The target is a type II toxin-antitoxin system HicB family antitoxin from Streptococcus, possibly one domain of it.

Target sequence: MMLKAYPAIFHKEINGYWVEVPEFAGGTQGGNFEEAMMNAQEFLQAILETHQKEGITWPNPSDMEQKSCTDSSANLVKVEVHENQLKL

Starting antibody Fv, with heavy and light chains each numbered sequentially: VH: QVQLVQSGAEVKKPGASVKVSCRASGYTFTDHLISWVRQAPGQGLEWMGWITPGIGYTDYSQKLQGRVTMTTDTSTNTVYMELRTLQSDDTAVYYCARYEGPGKHFLPPYGMDVWGQGTTVTVSS VL: DVVMTQSPLSLPVTLGQPASISCRSSQSLPPSQIYFGFNWFQQGPGQSPRRLIYKVSNRASGVPDRFSGSGSGTDFTLKISRVEAEDVGVYYCMQAVDFTATFGGGTKVEIK

Computed backbone of the complex, before any changes:
């Protein structure tokens, strides 16, 4: 079982969270942290399944750190995805 | 069937503000980012910023930071772009455009698959 | 910041002949970003832009197969195998990085 974790930036907003996933130049959102986390995991699973189907190598997770965030109210979270749970 | 319909042309004096609307139909409004792009006469496309319709998160081009505000109204499926302190070089056609993406997620890489018809804003004294 | 440079700026072509437009990104980005984030748009006279190619080489719905996209790294190409009168207009490449969209300067295609 291969576990990968990609950095994601959770921007807190009045109505929830905007989630940025820099490796893929994409993101998602959620009305609270738990929903945003589940959506970020779902986002990663979907894009990585697309990579697998299109024969694009999975990128290695970056070593992004919290200090790289330009928004001091944003939180860096490492979002896990399991290769053996991907659908084809 | 998927449509973005923008408000009509505007004529403004220098120093005024303009607020352009973009009404979405034919899809789930909160599932797609909306970007604004303008085009001065005889010029290329200039990205202005984008907004998440559900959460209202925005990112603006550095050039326009401080003069532009984007908002949404989910009850009417409408995005607004307000540009303040207008000058003559803000004369342009202003477009809203929808980002395509997988499911409920946002991938700018898929590009802008649906564009509004454009709104001409003329700034003259 | 990423800069997208198109060439040529003006491309007069003979009907039925091939055309080729180049776009260069100022930064070599990972395949997962540049592949998904690279698009071509077509803007006919007096019209809104229309997405032509997404993900480097995928034609958007309704786009004729005479249009093809290719490229990798920093260099990308749009080809029209046989130019038709309806292909007149300005073509833009676009790249999205960190959700920021960057357009190329445009290439005006016209019939000579």
């Amino acid at each position: 079982m291969m576990l990968k974790a990609y950095p994601a930036i959770f921007h807190k907003e009045i109505n929830g969270y905007w989630v940025e996933v820099p490796e893929f130049a994409g993101g998602t959102q959620g009305g609270n942290f738990e929903e945003a986390m589940m959506n970020a995991q779902e986002f990663l699973q979907a894009i990585l399944e697309t990579h697998q189907k299109e024969g694009i190598t999975w990128p290695n997770p970056s070593d992004m750190e919290q200090k790289s965030c330009t928004d001091s109210s944003a939180n860096l979270v490492k979002v896990e995805v399991h290769e053996n749970q991907l659908k084809l | 069937q998927v449509q973005l319909v923008q408000s009509g042309a505007e004529v403004k004096k220098p120093g005024a503000s303009v607020k352009v609307s973009c009404r979405a139909s034919g899809y789930t409004f909160t599932d797609h980012l909306i970007s604004w792009v303008r085009q001065a006469p005889g010029q290329g496309l200039e990205w202005m910023g984008w907004i998440t319709p559900g959460i209202g998160y925005t990112d603006y081009s550095q050039k326009l930071q401080g003069r532009v505000t984007m908002t949404t109204d989910t009850s009417t499926n409408t995005v607004y772009m307000e540009l303040r302190t207008l000058q003559s070089d803000d004369t342009a056609v202003y477009y809203c455009a929808r980002y395509e993406g997988p499911g409920k997620h946002f991938l700018p890489p898929y590009g802008m698959d649906v564009w509004g018809q454009g709104t001409t804003v003329t700034v003259s004294s | 910041d990423v800069v997208m440079t198109q060439s040529p700026l003006s491309l007069p072509v003979t009907l039925g002949q091939p055309a080729s437009i180049s776009c260069r990104s100022s930064q070599s980005l990972p395949p997962s970003q540049i592949y998904f984030g690279f698009n071509w748009f077509q803007q006919g006279p007096g019209q809104s832009p229309r997405r032509l190619i997404y993900k480097v080489s995928n034609r958007a719905s309704g786009v004729p197969d005479r249009f093809s996209g290719s490229g990798s790294g920093t260099d990308f190409t749009l080809k029209i195998s046989r130019v038709e009168a309806e292909d007149v207009g300005v073509y833009y490449c676009m790249q999205a990085v960190d959700f920021t969209a960057t357009f190329g300067g445009g290439t005006k295609v016209e019939i000579k």

All structures and effects on binding here are computed predictions, not measurements.

## Trial 1: heavy Y57R + L107Y

Heavy Tyr57 in CDR-H2 rests against target His11, Glu13 and Trp18, and heavy Leu107 in CDR-H3 touches target Phe43. Versus the starting design, the variant is predicted to be the stronger binder. It becomes the reference, the design on which further substitutions are made.

Heavy Arg57 keeps the Trp18 contact and forms a salt bridge with target Glu13, while heavy Tyr107 spans target Phe24, Phe43 and Ile47. Charge pairing, broader hydrophobic contact or both may be responsible.

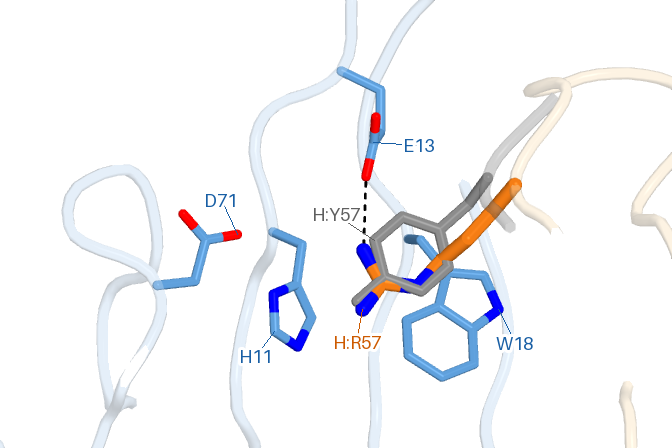
Heavy Y57R, with the old side chain gray, the new one orange, and target His11, Glu13, Trp18 and Asp71 blue. Dashes in these pictures mark polar contacts in a single prediction; the text follows the consensus of the predictions, so the two can differ.

## Trial 2: light Y35L + D98N

In the reference, light Tyr35 in CDR-L1 has no stable contact, and light Asp98 in CDR-L3 grazes target Ala25. Swapping in this pair is expected to weaken binding.

Light Leu35 meets target Glu54 and Ile56, and light Asn98 settles against Ala25. However, heavy Tyr107 leaves target Phe24, and light Phe36 trades target Ile56 for Ile47. These mixed changes offer no clear explanation.

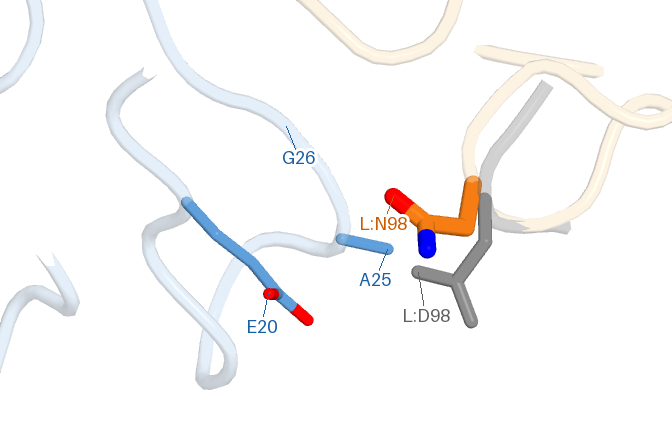
Light D98N beside target Glu20, Ala25 and Gly26.

## Trial 3: heavy I55D + light F99M

Heavy Ile55 in CDR-H2 lies against target Glu13, Asn15 and Gln29, and light Phe99 in CDR-L3 covers target Gly26. As modelled, the variant binds far less strongly than the reference.

No reliable pose emerges, so the new contacts are unknown. An aspartate near target Glu13 could be repelled, and methionine lacks a flat ring to lay over the target's strand.

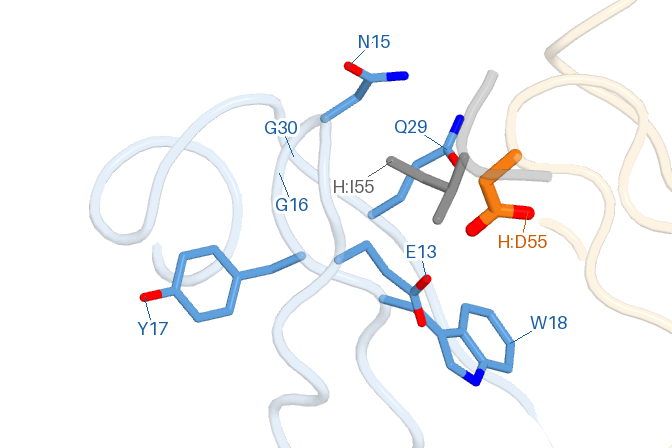
Heavy I55D with nearby target residues, including Glu13, Asn15 and Gln29.

## Trial 4: heavy H105F + Y107F

Heavy His105 in CDR-H3 hydrogen-bonds to target Thr28 and leans on Asn39, Glu42 and Phe43 of the target's helix. Heavy Tyr107 touches target Phe24, Phe43 and Ile47. In the prediction, this mutant looks like a step backward.

Heavy Phe105 keeps the helix contacts, but its ring cannot make the hydrogen bond. Heavy Phe107 moves to target Trp18, Gly26 and Gly27, and heavy Pro108 takes its place on the helix. The loop seems to slip, perhaps because the removed polar groups help position it.

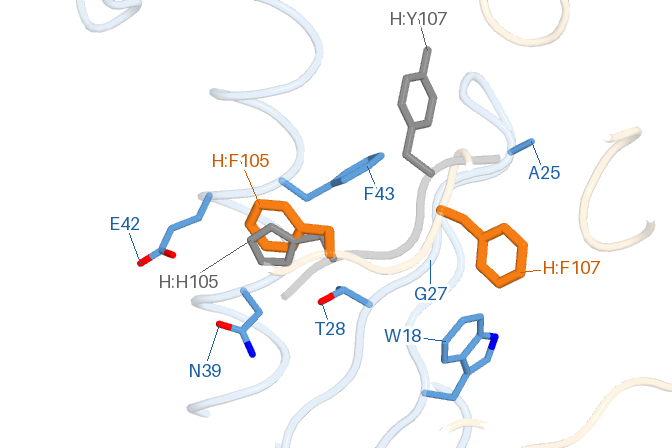
Heavy H105F + Y107F among target Trp18, Gly27, Thr28, Asn39, Glu42 and Phe43.

## Trial 5: heavy K104T + Y107N + P108L

Within CDR-H3, heavy Lys104 hydrogen-bonds to target Asn39, Tyr107 covers the hydrophobic patch around target Phe43, and Pro108 touches target Ala25. Versus the reference, the variant is computed to be the weaker binder.

Heavy Thr104 finds no lasting partner, Asn107 and Leu108 only brush the target, and heavy His105 loses its bond to target Thr28. The loop probably suffers from losing both polar anchors and hydrophobic cover.

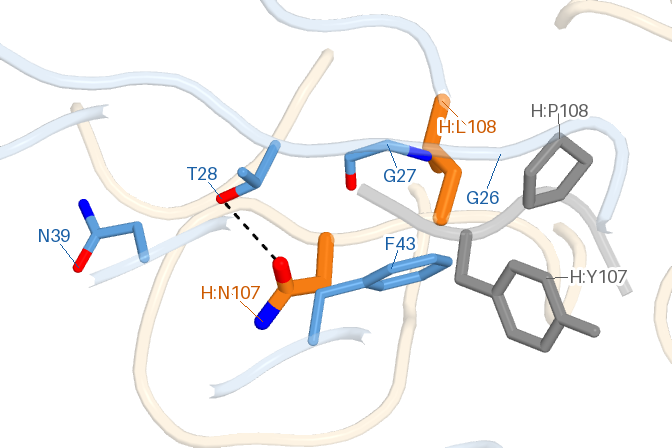
Heavy Y107N + P108L near target Gly26, Gly27, Thr28 and Phe43, with the old binder overlaid on the new pose.

## Trial 6: light Q33Y

Light Gln33 in CDR-L1 skims target Pro22, Glu23 and Ala25. Swapping in Q33Y leaves predicted binding about the same, and the substitution is not kept.

The new ring lies against target Phe24 and Ala25. Added contact here evidently need not bring a benefit.

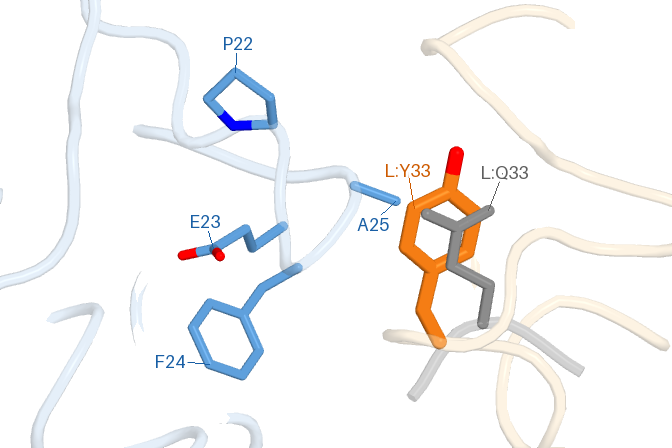
Light Q33Y beside target Pro22, Glu23, Phe24 and Ala25.

## Trial 7: heavy K104Y + light K55I + light D98I

Heavy Lys104 bonds to target Asn39, light Lys55 in CDR-L2 forms a salt bridge with target Glu54, and light Asp98 grazes target Ala25. The variant is predicted to bind less strongly than the reference.

Heavy Tyr104 makes no stable contact, and both isoleucines make only glancing ones. The backbone hydrogen bond between heavy Phe106 and target Gly27 also disappears. Losing these polar links plausibly outweighs a new bond from light Asn58 to target Glu54.

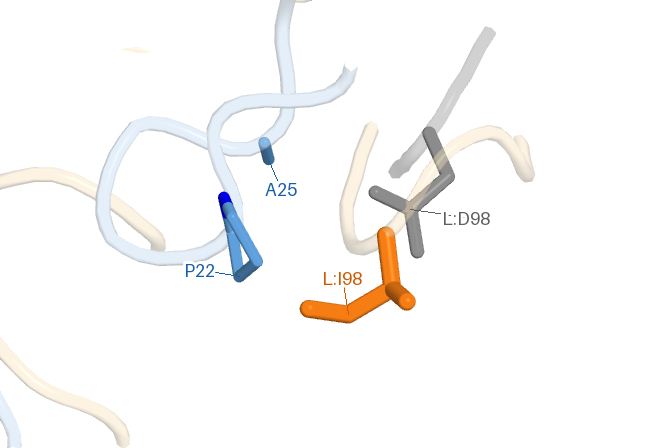
Light D98I near target Pro22 and Ala25.

## Trial 8: heavy Y110R

Heavy Tyr110 in CDR-H3 only just reaches target Thr50. As modelled, the mutant looks like a step backward.

Arginine holds no target residue, and contacts elsewhere are both gained and lost, leaving the result unexplained. The tyrosine may help support the loop's shape.

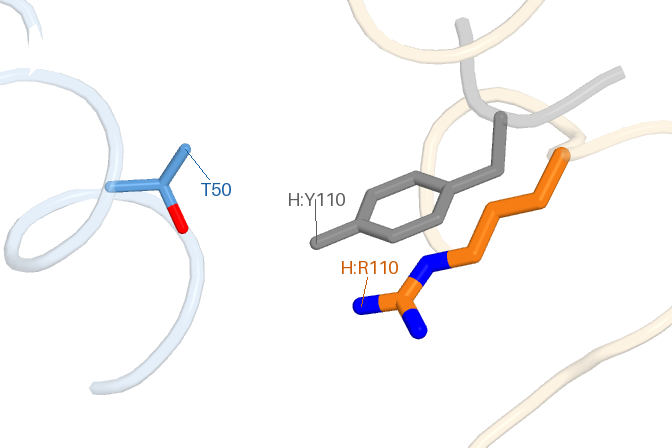
Heavy Y110R with target Thr50.

## Trial 9: heavy P102Y + Y107D

Heavy Pro102 in CDR-H3 brushes target Ala46 and Ile47, while heavy Tyr107 covers target Phe24, Phe43 and Ile47. Against the reference, the variant is expected to be the weaker binder.

Heavy Tyr102 rests on target Ala46, and heavy Asp107 retains only target Phe43. A carboxylate on a hydrophobic surface is a likely cost, although its effect cannot be separated from that of P102Y.

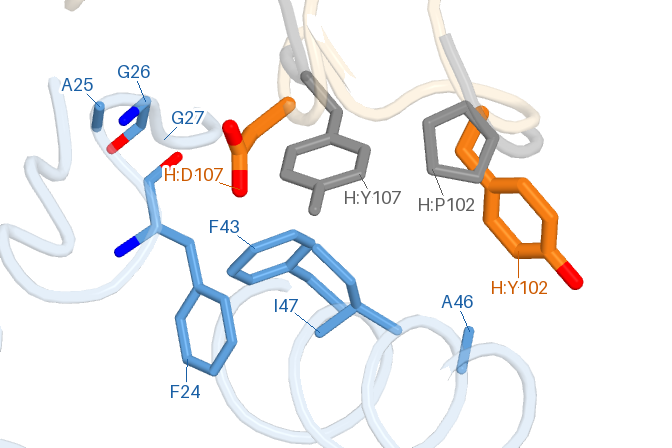
Heavy P102Y + Y107D with target residues including Phe24, Phe43, Ala46 and Ile47.

## Trial 10: heavy I55M + K104H + H105K

Heavy Ile55 touches target Glu13, Asn15 and Gln29. Heavy Lys104 and His105 hydrogen-bond to target Asn39 and Thr28, respectively. Swapping in all three is predicted to leave a far weaker binder.

Heavy Met55 preserves the old contacts, but heavy His104 disengages. Heavy Lys105 gives up the histidine's packing for a salt bridge with target Glu35 and a backbone bond to Thr28. The backbone pairing with target Gly27 passes from heavy Phe106 to Tyr107, which suggests that a displaced CDR-H3 is the problem.

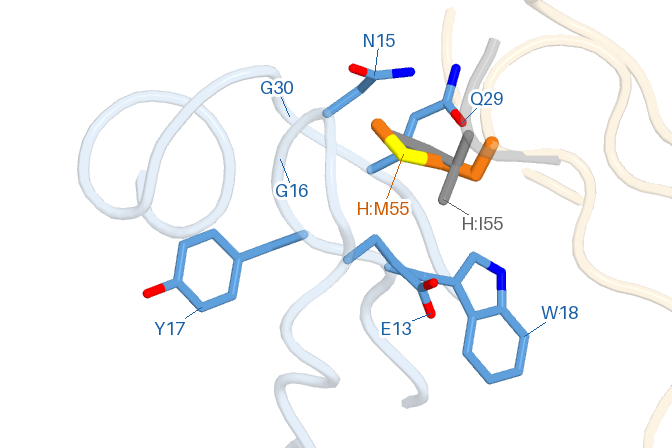
Heavy I55M among target residues including Glu13, Asn15, Gly16 and Gln29.

## Trial 11: heavy G54A

Heavy Gly54 in CDR-H2 has marginal contact with target Asn15. The mutant's computed binding looks like a wash, so glycine stays.

Alanine merely brushes target Asn15 and Gln29. Its methyl group seems to fit without burying enough surface to matter.

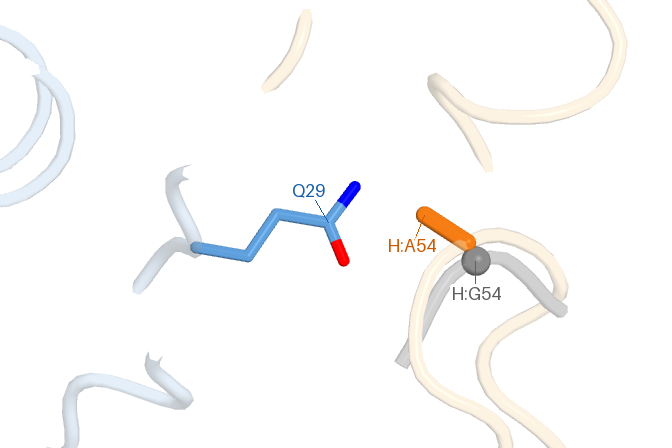
Heavy G54A beside target Gln29.

## Trial 12: heavy P102L

Heavy Pro102 sits just within reach of target Ala46 and Ile47. Versus the reference, the P102L variant is predicted to be the stronger binder, and it becomes the new reference.

Leucine nestles against target Phe43, Ala46 and Ile47, probably filling space along the helix's hydrophobic face that proline leaves open. Heavy Lys104 also gains a salt bridge with target Glu42, and light Tyr35 a hydrogen bond to target Glu54. Heavy Tyr107 leaves target Phe24, so that contact appears dispensable.

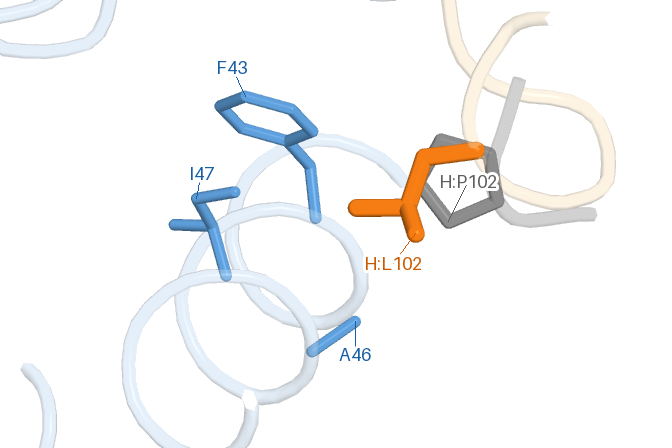
Heavy P102L with target Phe43, Ala46 and Ile47.

## Trial 13: heavy T52L + light F99L

Heavy Thr52 in CDR-H2 grazes target Trp18, and light Phe99 now spreads over target Trp18, Glu20, Ala25 and Gly26. Swapping in the two leucines is expected to weaken binding.

Heavy Leu52 presses against target Trp18 and Gln29, but light Leu99 keeps only Trp18, and heavy Leu102 loses target Phe43. Reduced coverage of the target's strands is one plausible cause.

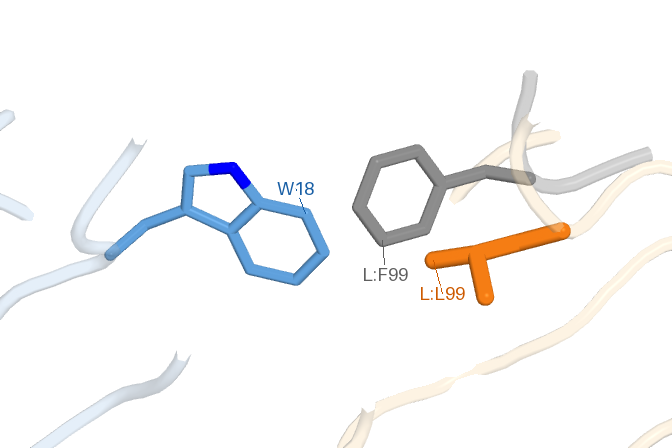
Light F99L beside target Trp18, with the old binder overlaid on the new pose.

## Trial 14: heavy Y99E

Heavy Tyr99, at the base of CDR-H3, makes no consistent contact with the target. As computed, the variant binds less strongly than the reference.

Glutamate makes none either, so the contacts do not explain the loss. Replacing a ring with a charge may disturb the loop's footing within the antibody.

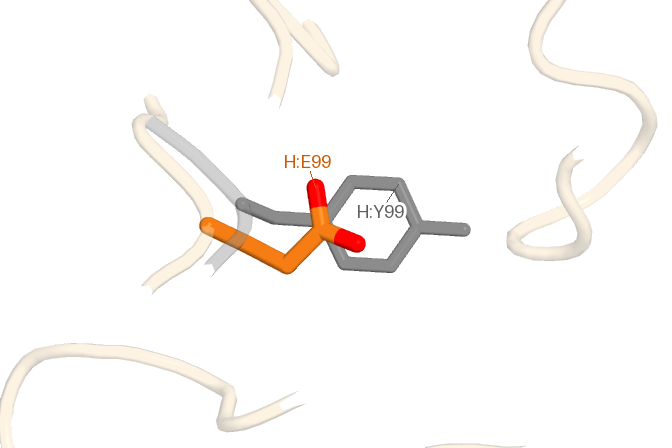
Heavy Y99E, with no target residue close enough to show.

## Trial 15: heavy T30I + heavy P109Q + light F99W

Heavy Thr30 in CDR-H1 bonds through its backbone to target Gln29, and heavy Pro109 in CDR-H3 skims target Phe24 and Ala25. Light Phe99 covers target Trp18, Glu20, Ala25 and Gly26. In the prediction, this mutant looks like an improvement, and all three substitutions enter the reference.

Heavy Ile30 and Gln109 repeat the old contacts, while light Trp99 extends the coverage to target Gly27. Glycines leave a strand's backbone exposed, which could suit the broad indole ring, though any of the three changes may contribute.

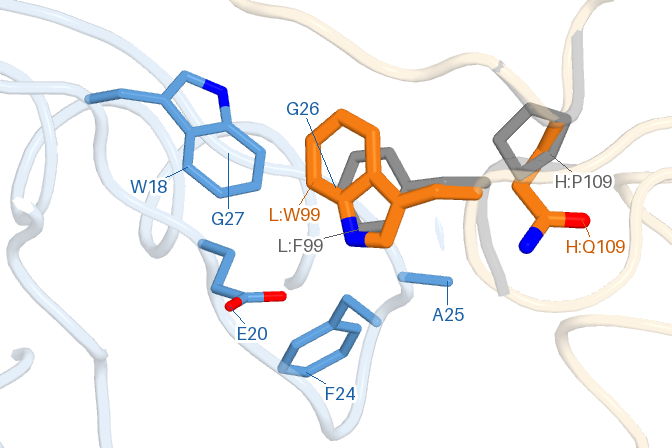
Light F99W + heavy P109Q with target Trp18, Glu20 and Phe24 through Gly27.

## Trial 16: heavy Y107Q + heavy Y110H + light K55S

Heavy Tyr107 lies on target Phe43 and Ile47, heavy Tyr110 grazes target Thr50, and light Lys55 pairs with target Glu54. Versus the reference, the variant is modelled as the weaker binder.

Heavy Gln107 scarcely reaches target Ile47, and the other two new residues have no stable partner. Target Glu54 loses both the salt bridge and its hydrogen bond from light Tyr35. A looser hold along the helix is the likely reason.

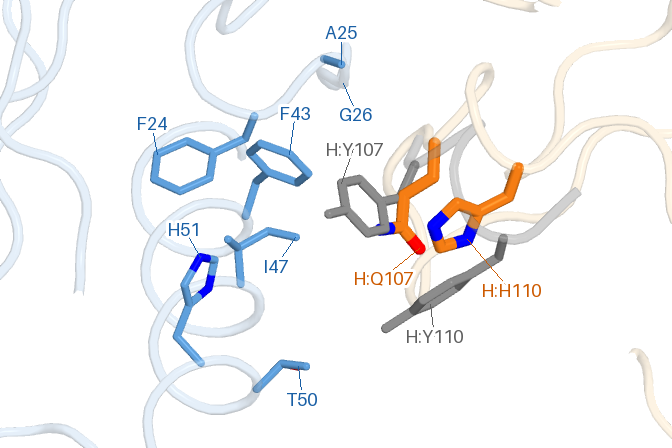
Heavy Y107Q + Y110H with target residues including Phe43, Ile47 and Thr50.

## Trial 17: heavy F106L + Y107R

Heavy Phe106 lies across target Trp18, Gly27, Thr28 and Gln29, pairing backbones with Gly27. Heavy Tyr107 touches target Phe43 and Ile47. Swapping in these substitutions is predicted to leave a weaker binder.

Heavy Leu106 keeps the backbone bond but loses target Trp18 and Gln29. Heavy Arg107 bonds to the backbone of target Phe24 and Ala25 and keeps Ile47, but loses Phe43. The new hydrogen bonds apparently do not repay the lost aromatic packing.

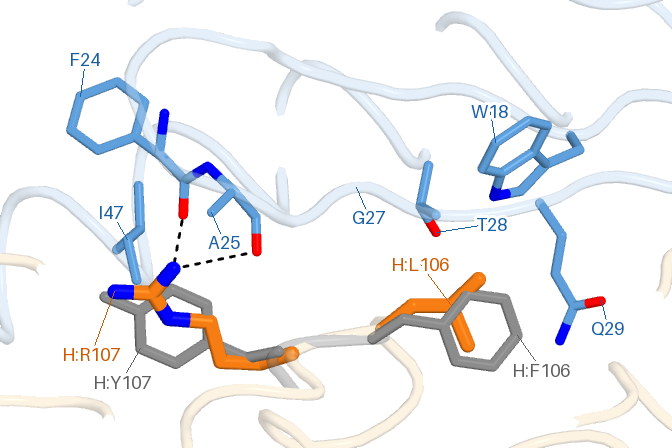
Heavy F106L + Y107R with target residues including Trp18, Phe24, Ala25, Gly27 and Ile47.

## The final design

The best design is the reference from trial 15, carrying heavy T30I + Y57R + P102L + Y107Y's parent change L107Y + P109Q and light F99W. It is predicted to bind far more strongly than the start, with a confidently modelled interface.

Final sequence: VH: QVQLVQSGAEVKKPGASVKVSCRASGYTFIDHLISWVRQAPGQGLEWMGWITPGIGRTDYSQKLQGRVTMTTDTSTNTVYMELRTLQSDDTAVYYCARYEGLGKHFYPQYGMDVWGQGTTVTVSS VL: DVVMTQSPLSLPVTLGQPASISCRSSQSLPPSQIYFGFNWFQQGPGQSPRRLIYKVSNRASGVPDRFSGSGSGTDFTLKISRVEAEDVGVYYCMQAVDWTATFGGGTKVEIK

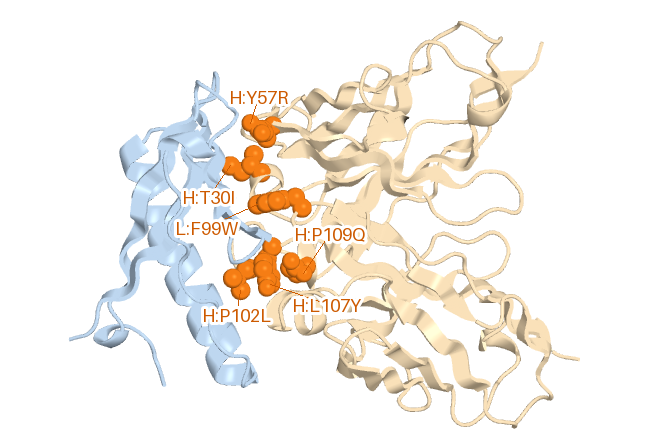
The final complex, with the target pale blue, the binder pale orange and the side chains that differ from the start as orange spheres.

The predictions favor a binder that covers two neighboring surfaces. On the target's helix, Phe43, Ala46 and Ile47 suit sizeable hydrophobic partners: leucine at heavy 102, the only gain traced to a single substitution, and tyrosine at heavy 107. On the target's strands, Trp18 and the stretch from Ala25 to Gln29 suit aromatic rings, supplied by heavy Trp50, heavy Phe106 and light Trp99. Heavy Ile55 and light Phe36 add nonpolar packing at either end of the site.

Around this core, the favored design meets acids with bases. Heavy Arg57 pairs with target Glu13, heavy Lys104 with target Glu42, and light Lys55 with target Glu54, which light Tyr35 also holds. Hydrogen bonds from heavy His105 to target Thr28, and between the backbones of heavy Phe106 and target Gly27, appear to keep CDR-H3 aligned.

The predictions disfavor variants that shrink the central aromatics, remove those polar anchors, or put an acid near target Glu13 or Phe43, although that evidence comes from combined substitutions. They also favor keeping heavy Tyr99 and Tyr110, where a single charged replacement lowers predicted binding even though the original ring has little or no contact with the target.